Client: My target has a methionine at the very start of its chain, just ahead of a leucine-rich helix. It is acyl-coenzyme A thioesterase 13 from Oppiidae, and my design is a 66-residue minibinder.

Target sequence: MSQLLTTLMRNTLKTLVESNGFDRVLQQVNITSASKGRISAEMVVTEGSTNFSGRLHGGMTATIVDQLSSLALTAALVTDSEQREQHFAKVNSVSLDLSVQFLSGVQLGDTLLIEANALKCGKNIAFLSVDIYNKKSNQLVANGKHTKYLLNK

Starting binder: GTVTFTYDLSEIKRELAKDPDEARAFLRAMYRLALPGASDAQIEALVDELVNSDSDESTLEIEVEQ

Folding the sequences together gives this model.
């Protein structure tokens, strides 16, 4: 099941990236594995994701937190039979809160390790997190929290 | 625009052998995500077609209109 879930999450990310919108910036994110409520991914920092100083753009970090935590929510909902019937196929949700702590810089060419988790999926409220590390140093680059309201079918 | 989803048919068949009911439930979710406008009957027909496939193909591609 975990290989099918990883494939599903990769396809879902592909939909976001190939849409005609802002999430196209995630095209360099590669999901490496998925499990119930968890997404692991990597991204090489390229010029398109850097700020003026040549470091990872804070807006890119926030976008990763926003969308990868949402994928972790989908991974939680699809693997729970009750929540799958309620939410998965037509998951409509809105962000209530998104917060990011920017803890260290990342240089052009570094690789991010991204760990997204659904911390708790209640009936109408989901609490999500993302930790971002520099792969080479294992230093924590950023931590994000995301609260989403789940709209029913 | 269109987006193409790609799935590993060998993994799908492996999951069907392990737990057919859970695998079918996952395939329903897969098709619902890919085809948000499809009816329950259309989804079940697609799942049945895939489950009963004899194909040796390694991949399944599904196009989604956005």
């Amino acid at each position: 099941m975990s290989q099918l879930l990883t494939t599903l999450m990769r396809n879902t990310l592909k939909t976001l990236v190939e849409s005609n919108g802002f999430d196209r910036v995630l095209q360099q994110v590669n999901i490496t594995s998925a499990s119930k409520g968890r997404i692991s991914a990597e991204m090489v920092v390229t010029e398109g994701s850097t700020n003026f100083s040549g470091r990872l753009h804070g807006g890119m970090t926030a976008t990763i937190v926003d969308q990868l935590s949402s994928l972790a929510l989908t991974a939680a909902l699809v693997t729970d039979s009750e929540q799958r019937e309620q939410h998965f196929a037509k998951v409509n949700s809105v962000s209530l809160d998104l917060s990011v702590q920017f803890l260290s810089g990342v240089q052009l060419g570094d690789t991010l390790l991204i760990e997204a988790n659904a911390l708790k999926c209640g009936k109408n409220i989901a609490f999500l997190s993302v930790d971002i590390y520099n792969k080479k140093s294992n230093q924590l680059v950023a931590n994000g929290k995301h609260t989403k309201y789940l709209l029913n079918k | 625009g269109t987006v193409t989803f790609t799935y590993d048919l060998s993994e799908i068949k492996r999951e069907l052998a392990k737990d057919p009911d859970e695998a079918r439930a996952f395939l329903r979710a897969m098709y619902r995500l890919a085809l948000p406008g499809a009816s329950d009957a259309q989804i079940e027909a697609l799942v049945d077609e895939l489950v009963n496939s004899d194909s040796d193909e390694s991949t399944l591609e599904i196009e989604v209109e956005q």

Consultant: That methionine, M1, meets binder residues E15 and F26, and the helix after it lies against the binder's first strand and both helices. Every structure and outcome here is computed, and none comes from measurement. The baseline means the best design so far.

Client: How does P36N+Q66V change binding?

Consultant: It boosts predicted binding and becomes the baseline. Binder P36, in a loop, only grazes target K90, and N36 has no steady contact. On the second strand, Q66 hydrogen-bonds to the backbone of target T15, whereas V66 packs against T15, E18 and S19. A compact nonpolar group may suit that surface, but neither mutation can be credited alone.

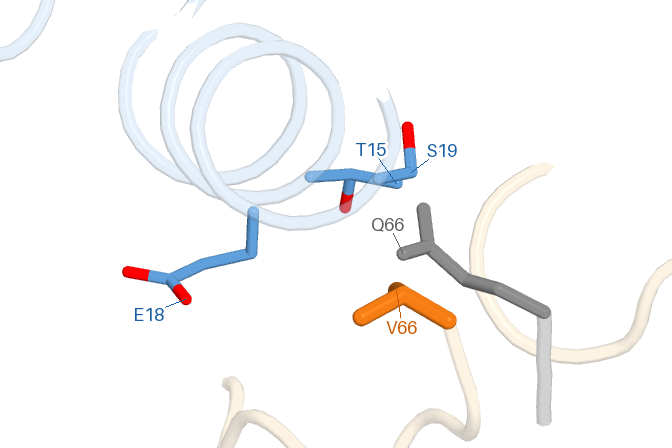
Q66V beside target T15, E18 and S19, with the old side chain gray, the new one orange and target residues blue. Here and below, any dashes link polar atoms that lie close in one sampled model; the text counts only contacts that most of the models share.

Client: I'm planning to introduce F26E. What happens to binding?

Consultant: Predicted binding falls sharply, with no reliable docked arrangement. F26, on the binder's second helix, rests against target M1, L4 and L8. Glutamate probably fails because it puts a charge into that greasy patch.

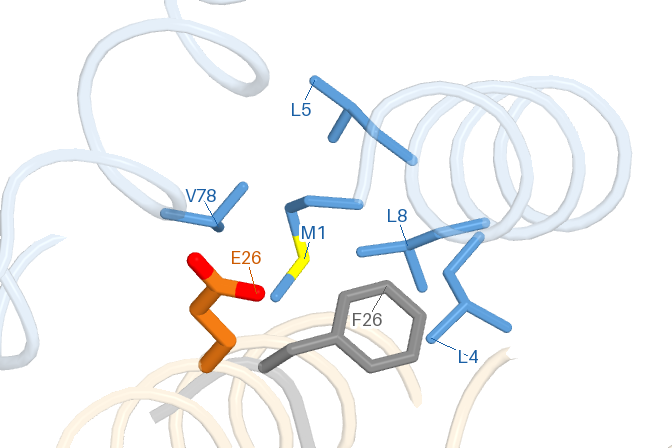
F26E with target M1, L4, L5, L8 and V78.

Client: Any binding benefit from L33N?

Consultant: Yes, a large predicted benefit, so it joins the baseline. On the second helix, L33 packs against target L8 and T12, while N33 keeps only L8. Binder Y7 now reaches target L8, and E22 reaches M1 and T79, though V3 loses E18 and T4 loses its backbone hydrogen bond to K14. A small polar residue may let the binder settle better, but the local contacts alone don't explain the gain.

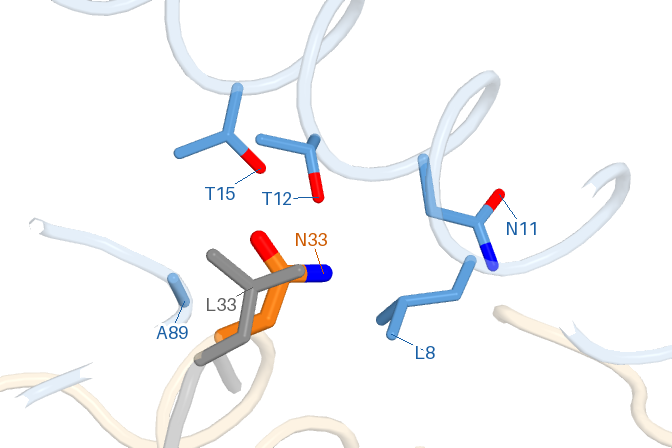
L33N with target L8, N11, T12, T15 and A89.

Client: Could F26M give the binder a tighter hold?

Consultant: No, a far looser hold is predicted, and the binder finds no dependable position. In this baseline, F26 covers target M1, L4, L5 and L8 and makes a backbone hydrogen bond with V78. Methionine is also nonpolar, so the patch seems to need the ring's broad, rigid shape.

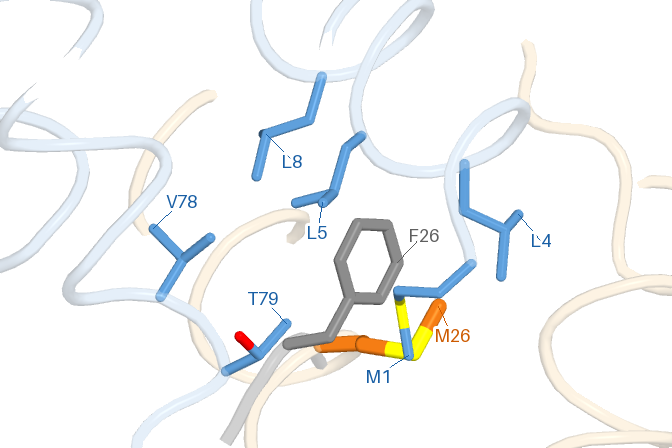
F26M with target M1, L4, L5, L8, V78 and T79.

Client: Should E15F go into the affinity-maturation round?

Consultant: No, it is predicted to undermine binding severely, leaving no credible complex. E15, on the binder's first helix, packs against target M1 and hydrogen-bonds to its backbone. A phenyl ring cannot make that bond, which may explain the loss.

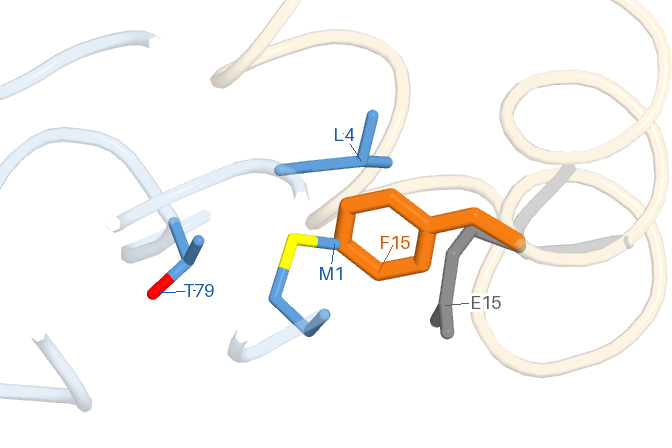
E15F with target M1, L4 and T79.

Client: Briefly, what does E11R+E22Y do to binding?

Consultant: It erodes predicted binding badly, and the docking becomes uncertain. Binder E11, on the first helix, touches target L4, and E22, on the second, touches M1 and T79. The pair reverses one charge and swaps another for a bulky ring, and either could be responsible.

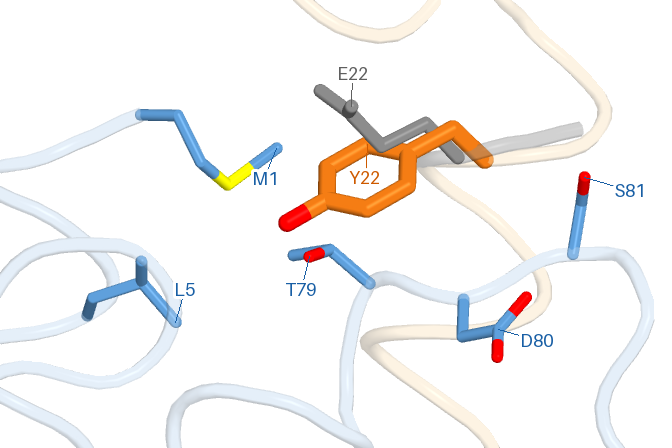
E22Y with target M1, L5, T79, D80 and S81.

Client: Suppose I introduce R32Q. What happens?

Consultant: Predicted binding decreases steeply, with no trustworthy placement. R32, on the binder's second helix, only brushes target A89, so its contacts don't account for this. Its charge or reach may matter near the target loop that carries E85.

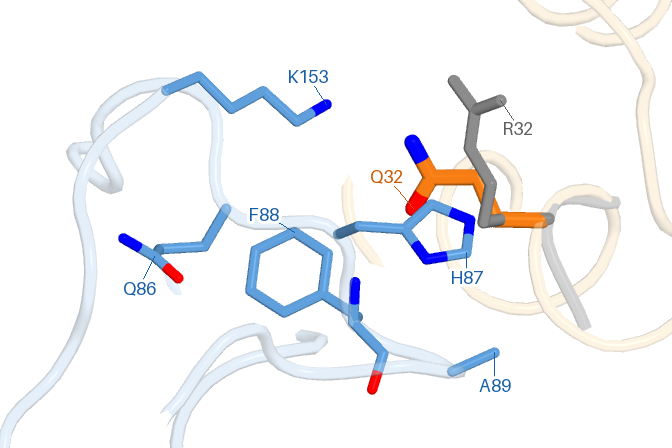
R32Q with target Q86, H87, F88, A89 and K153.

Client: Is there any benefit from E22Q?

Consultant: None, it is a major predicted liability. Binder E22 lies against target M1 and T79, whereas Q22 just skims R84, and the binder shifts. V3 trades target K14 for E18, and T4 and T6 gain backbone hydrogen bonds to K14 and N11. Meanwhile Y7 loses its bond to N11, and I12 leaves L4. Glutamine is nearly the same shape as glutamate, so the negative charge probably matters.

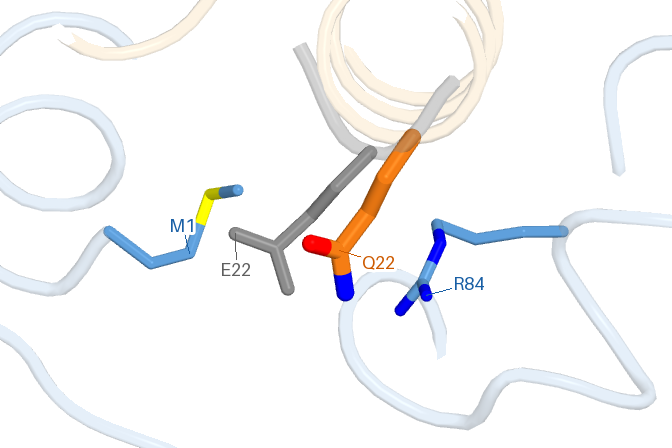
E22Q with target M1 and R84.

Client: Could E15V tighten the hold?

Consultant: No, the modelled hold is much looser, with no convincing fit. Like phenylalanine, valine cannot replace E15's hydrogen bond to the backbone of target M1. Small and large nonpolar side chains both fare poorly, which points to the polar contact more than to size.

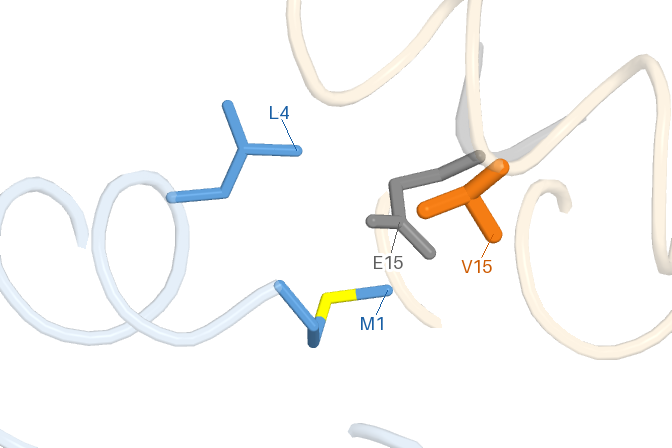
E15V with target M1 and L4.

Client: Does A29H belong in the maturation round?

Consultant: No, it is predicted to weaken binding greatly. A29, on the binder's second helix, touches target V78. H29 adds L8, F88 and A89, with a hydrogen bond to the F88 backbone. Binder E11 also gains target Q3 and R32 gains F88, but F26 loses its backbone bond with V78. The ring may be too bulky or polar here, although the contacts don't settle it.

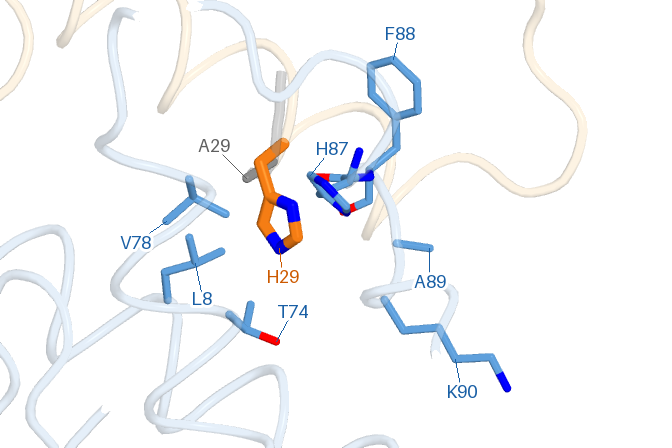
A29H with target L8, T74, V78, H87, F88, A89 and K90.

Client: How does F5L+F26K change binding?

Consultant: It erodes predicted binding heavily, and no clear binding mode remains. F5, on the binder's first strand, packs against target N11, while F26 fills the patch of M1, L4, L5 and L8. Lysine there is the likelier culprit, given the other replacements of F26, but F5L's share is unknown.

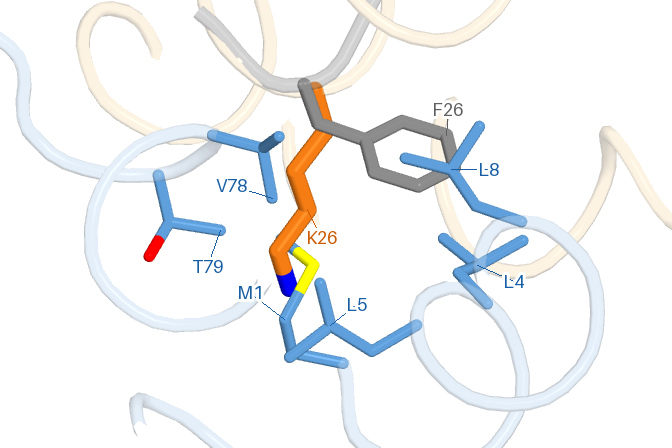
F26K with target M1, L4, L5, L8, V78 and T79.

Client: I'm considering F5N+E15F. What happens to binding?

Consultant: Predicted binding drops a long way, with no reliable docking. The binder gives up both the ring against target N11 and the side-chain bond to the M1 backbone. E15F is very damaging alone, so this says little about F5N.

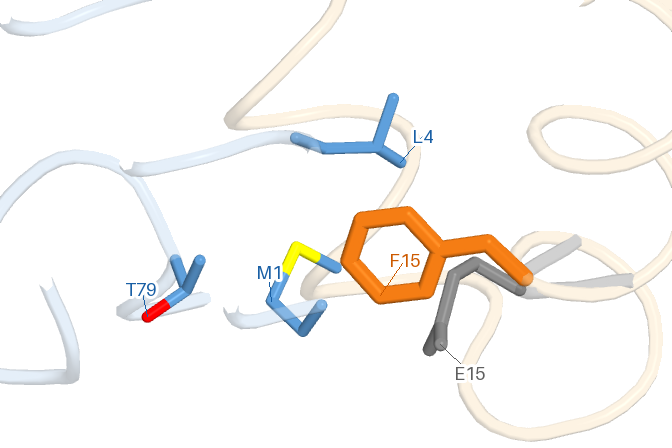
E15F with target M1, L4 and T79.

Client: Any gain from D8M+R32L?

Consultant: None, the pair is a serious predicted liability and yields no well-defined complex. Binder D8, on the first strand, only grazes target L4, as R32 does A89, so the contacts explain little. Both charges give way to nonpolar groups. The result agrees with R32Q but doesn't isolate either mutation.

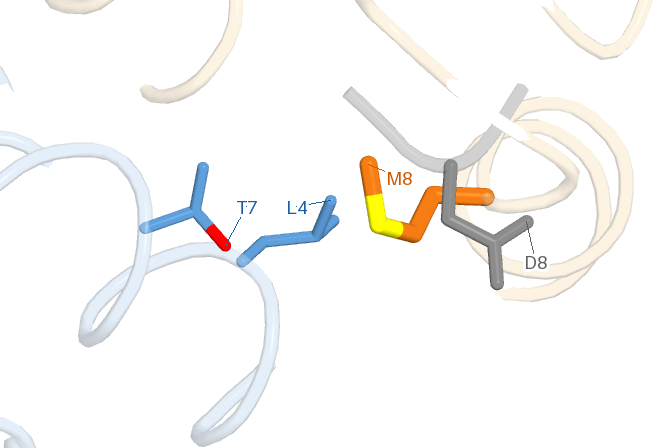
D8M with target L4 and T7.

Client: Might Y7V give a tighter hold?

Consultant: No, a much weaker hold is expected, with the binder's position unresolved. Y7, on its first strand, lies against target T7 and L8 and hydrogen-bonds to N11. Valine has neither the reach nor the hydroxyl, so it probably loses both roles.

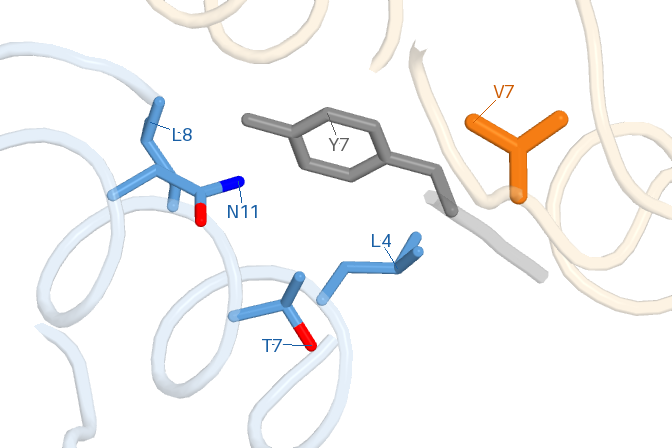
Y7V with target L4, T7, L8 and N11.

Client: Should N33Y go into the maturation round?

Consultant: No, it is predicted to undermine binding. Binder N33 touches target L8, whereas Y33 reaches T74, V78 and V91, and the binder moves. V3 gains target E18, T4 bonds to K14 and F5 gains T15. However, Y7 loses T7 and its bond to N11, and I12 loses L4. Asparagine outdoes both leucine and tyrosine, suggesting that this position prefers something small and polar.

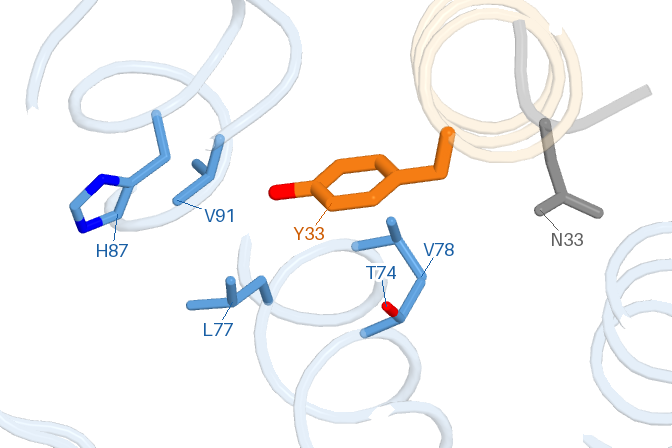
N33Y with target T74, L77, V78, H87 and V91.

Client: In short, how does A29V affect binding?

Consultant: It boosts predicted binding and is carried into the baseline. Binder V29 keeps alanine's contact with target V78 and adds R84. The binder shifts, so V3 gains target E18, T4 regains its backbone bond to K14 and F5 reaches T15. E22 leaves M1 and T79, and A25 leaves T79. Valine may fill a modest space that suits histidine poorly.

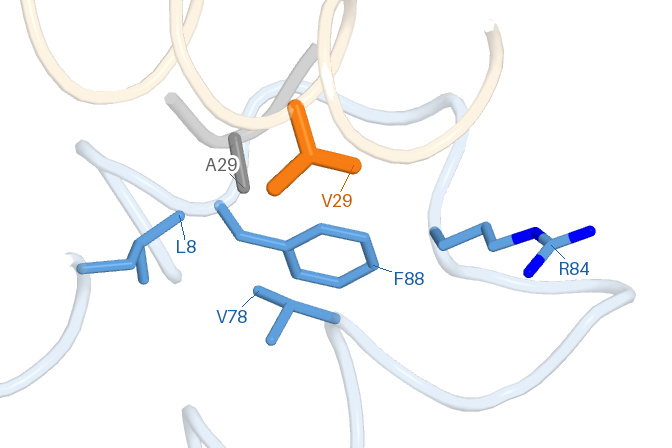
A29V with target L8, V78, R84 and F88.

Client: I'm planning on I12F+N36R. What happens to binding?

Consultant: Predicted binding decreases greatly, with no dependable fit. I12, on the binder's first helix, packs against target L4, and N36, in the loop, hardly meets K90. Phenylalanine might crowd L4, or arginine might repel K90, and these effects can't be separated.

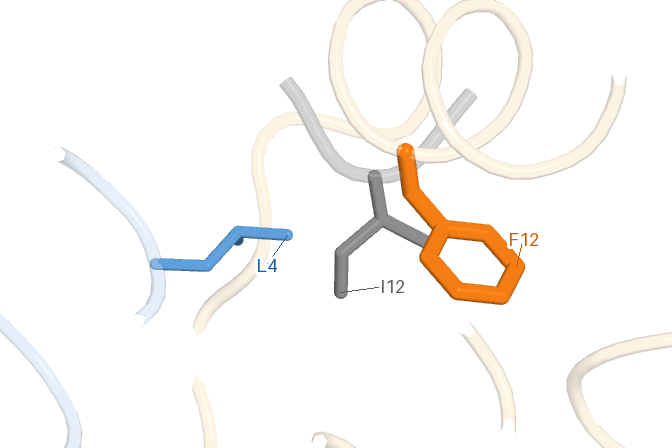
I12F with target L4.

Client: Which design is best overall?

Consultant: The one carrying A29V+L33N+P36N+Q66V, which is predicted to bind far better than the start, with a confidently modelled interface. In it, binder N33 hydrogen-bonds to target T12, E22 forms a salt bridge with R84, and R28 and R32 form salt bridges with E85.

Final binder: GTVTFTYDLSEIKRELAKDPDEARAFLRVMYRNALNGASDAQIEALVDELVNSDSDESTLEIEVEV

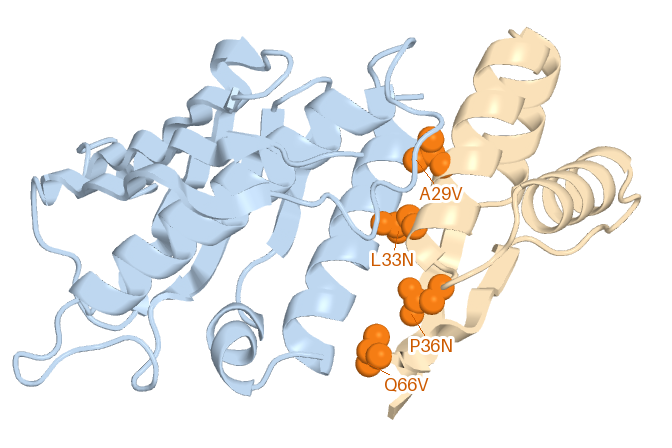
The whole final complex, with the target pale blue, the binder pale orange and side chains that differ from the start as orange spheres.

Client: So what does this target want from a binder?

Consultant: The predictions favor an aromatic ring at binder position 26, against target M1, L4 and L8. Around it, they favor glutamate at 15 for the M1 backbone, and tyrosine at 7 for T7, L8 and N11. Along the second helix, they favor glutamate at 22 near target R84, valine at 29 against V78, arginine at 32 near E85, and asparagine at 33 by L8 and T12. Binder F5, E11, I12 and V66 also line the interface, but their individual value is unresolved.

The predictions argue against charged or flexible replacements at 26, nonpolar ones at 15, valine at 7, removing the charge at 22 or 32, and rings at 29 or 33. Extra contacts alone are a poor guide, since A29H adds them and is still predicted to bind far worse.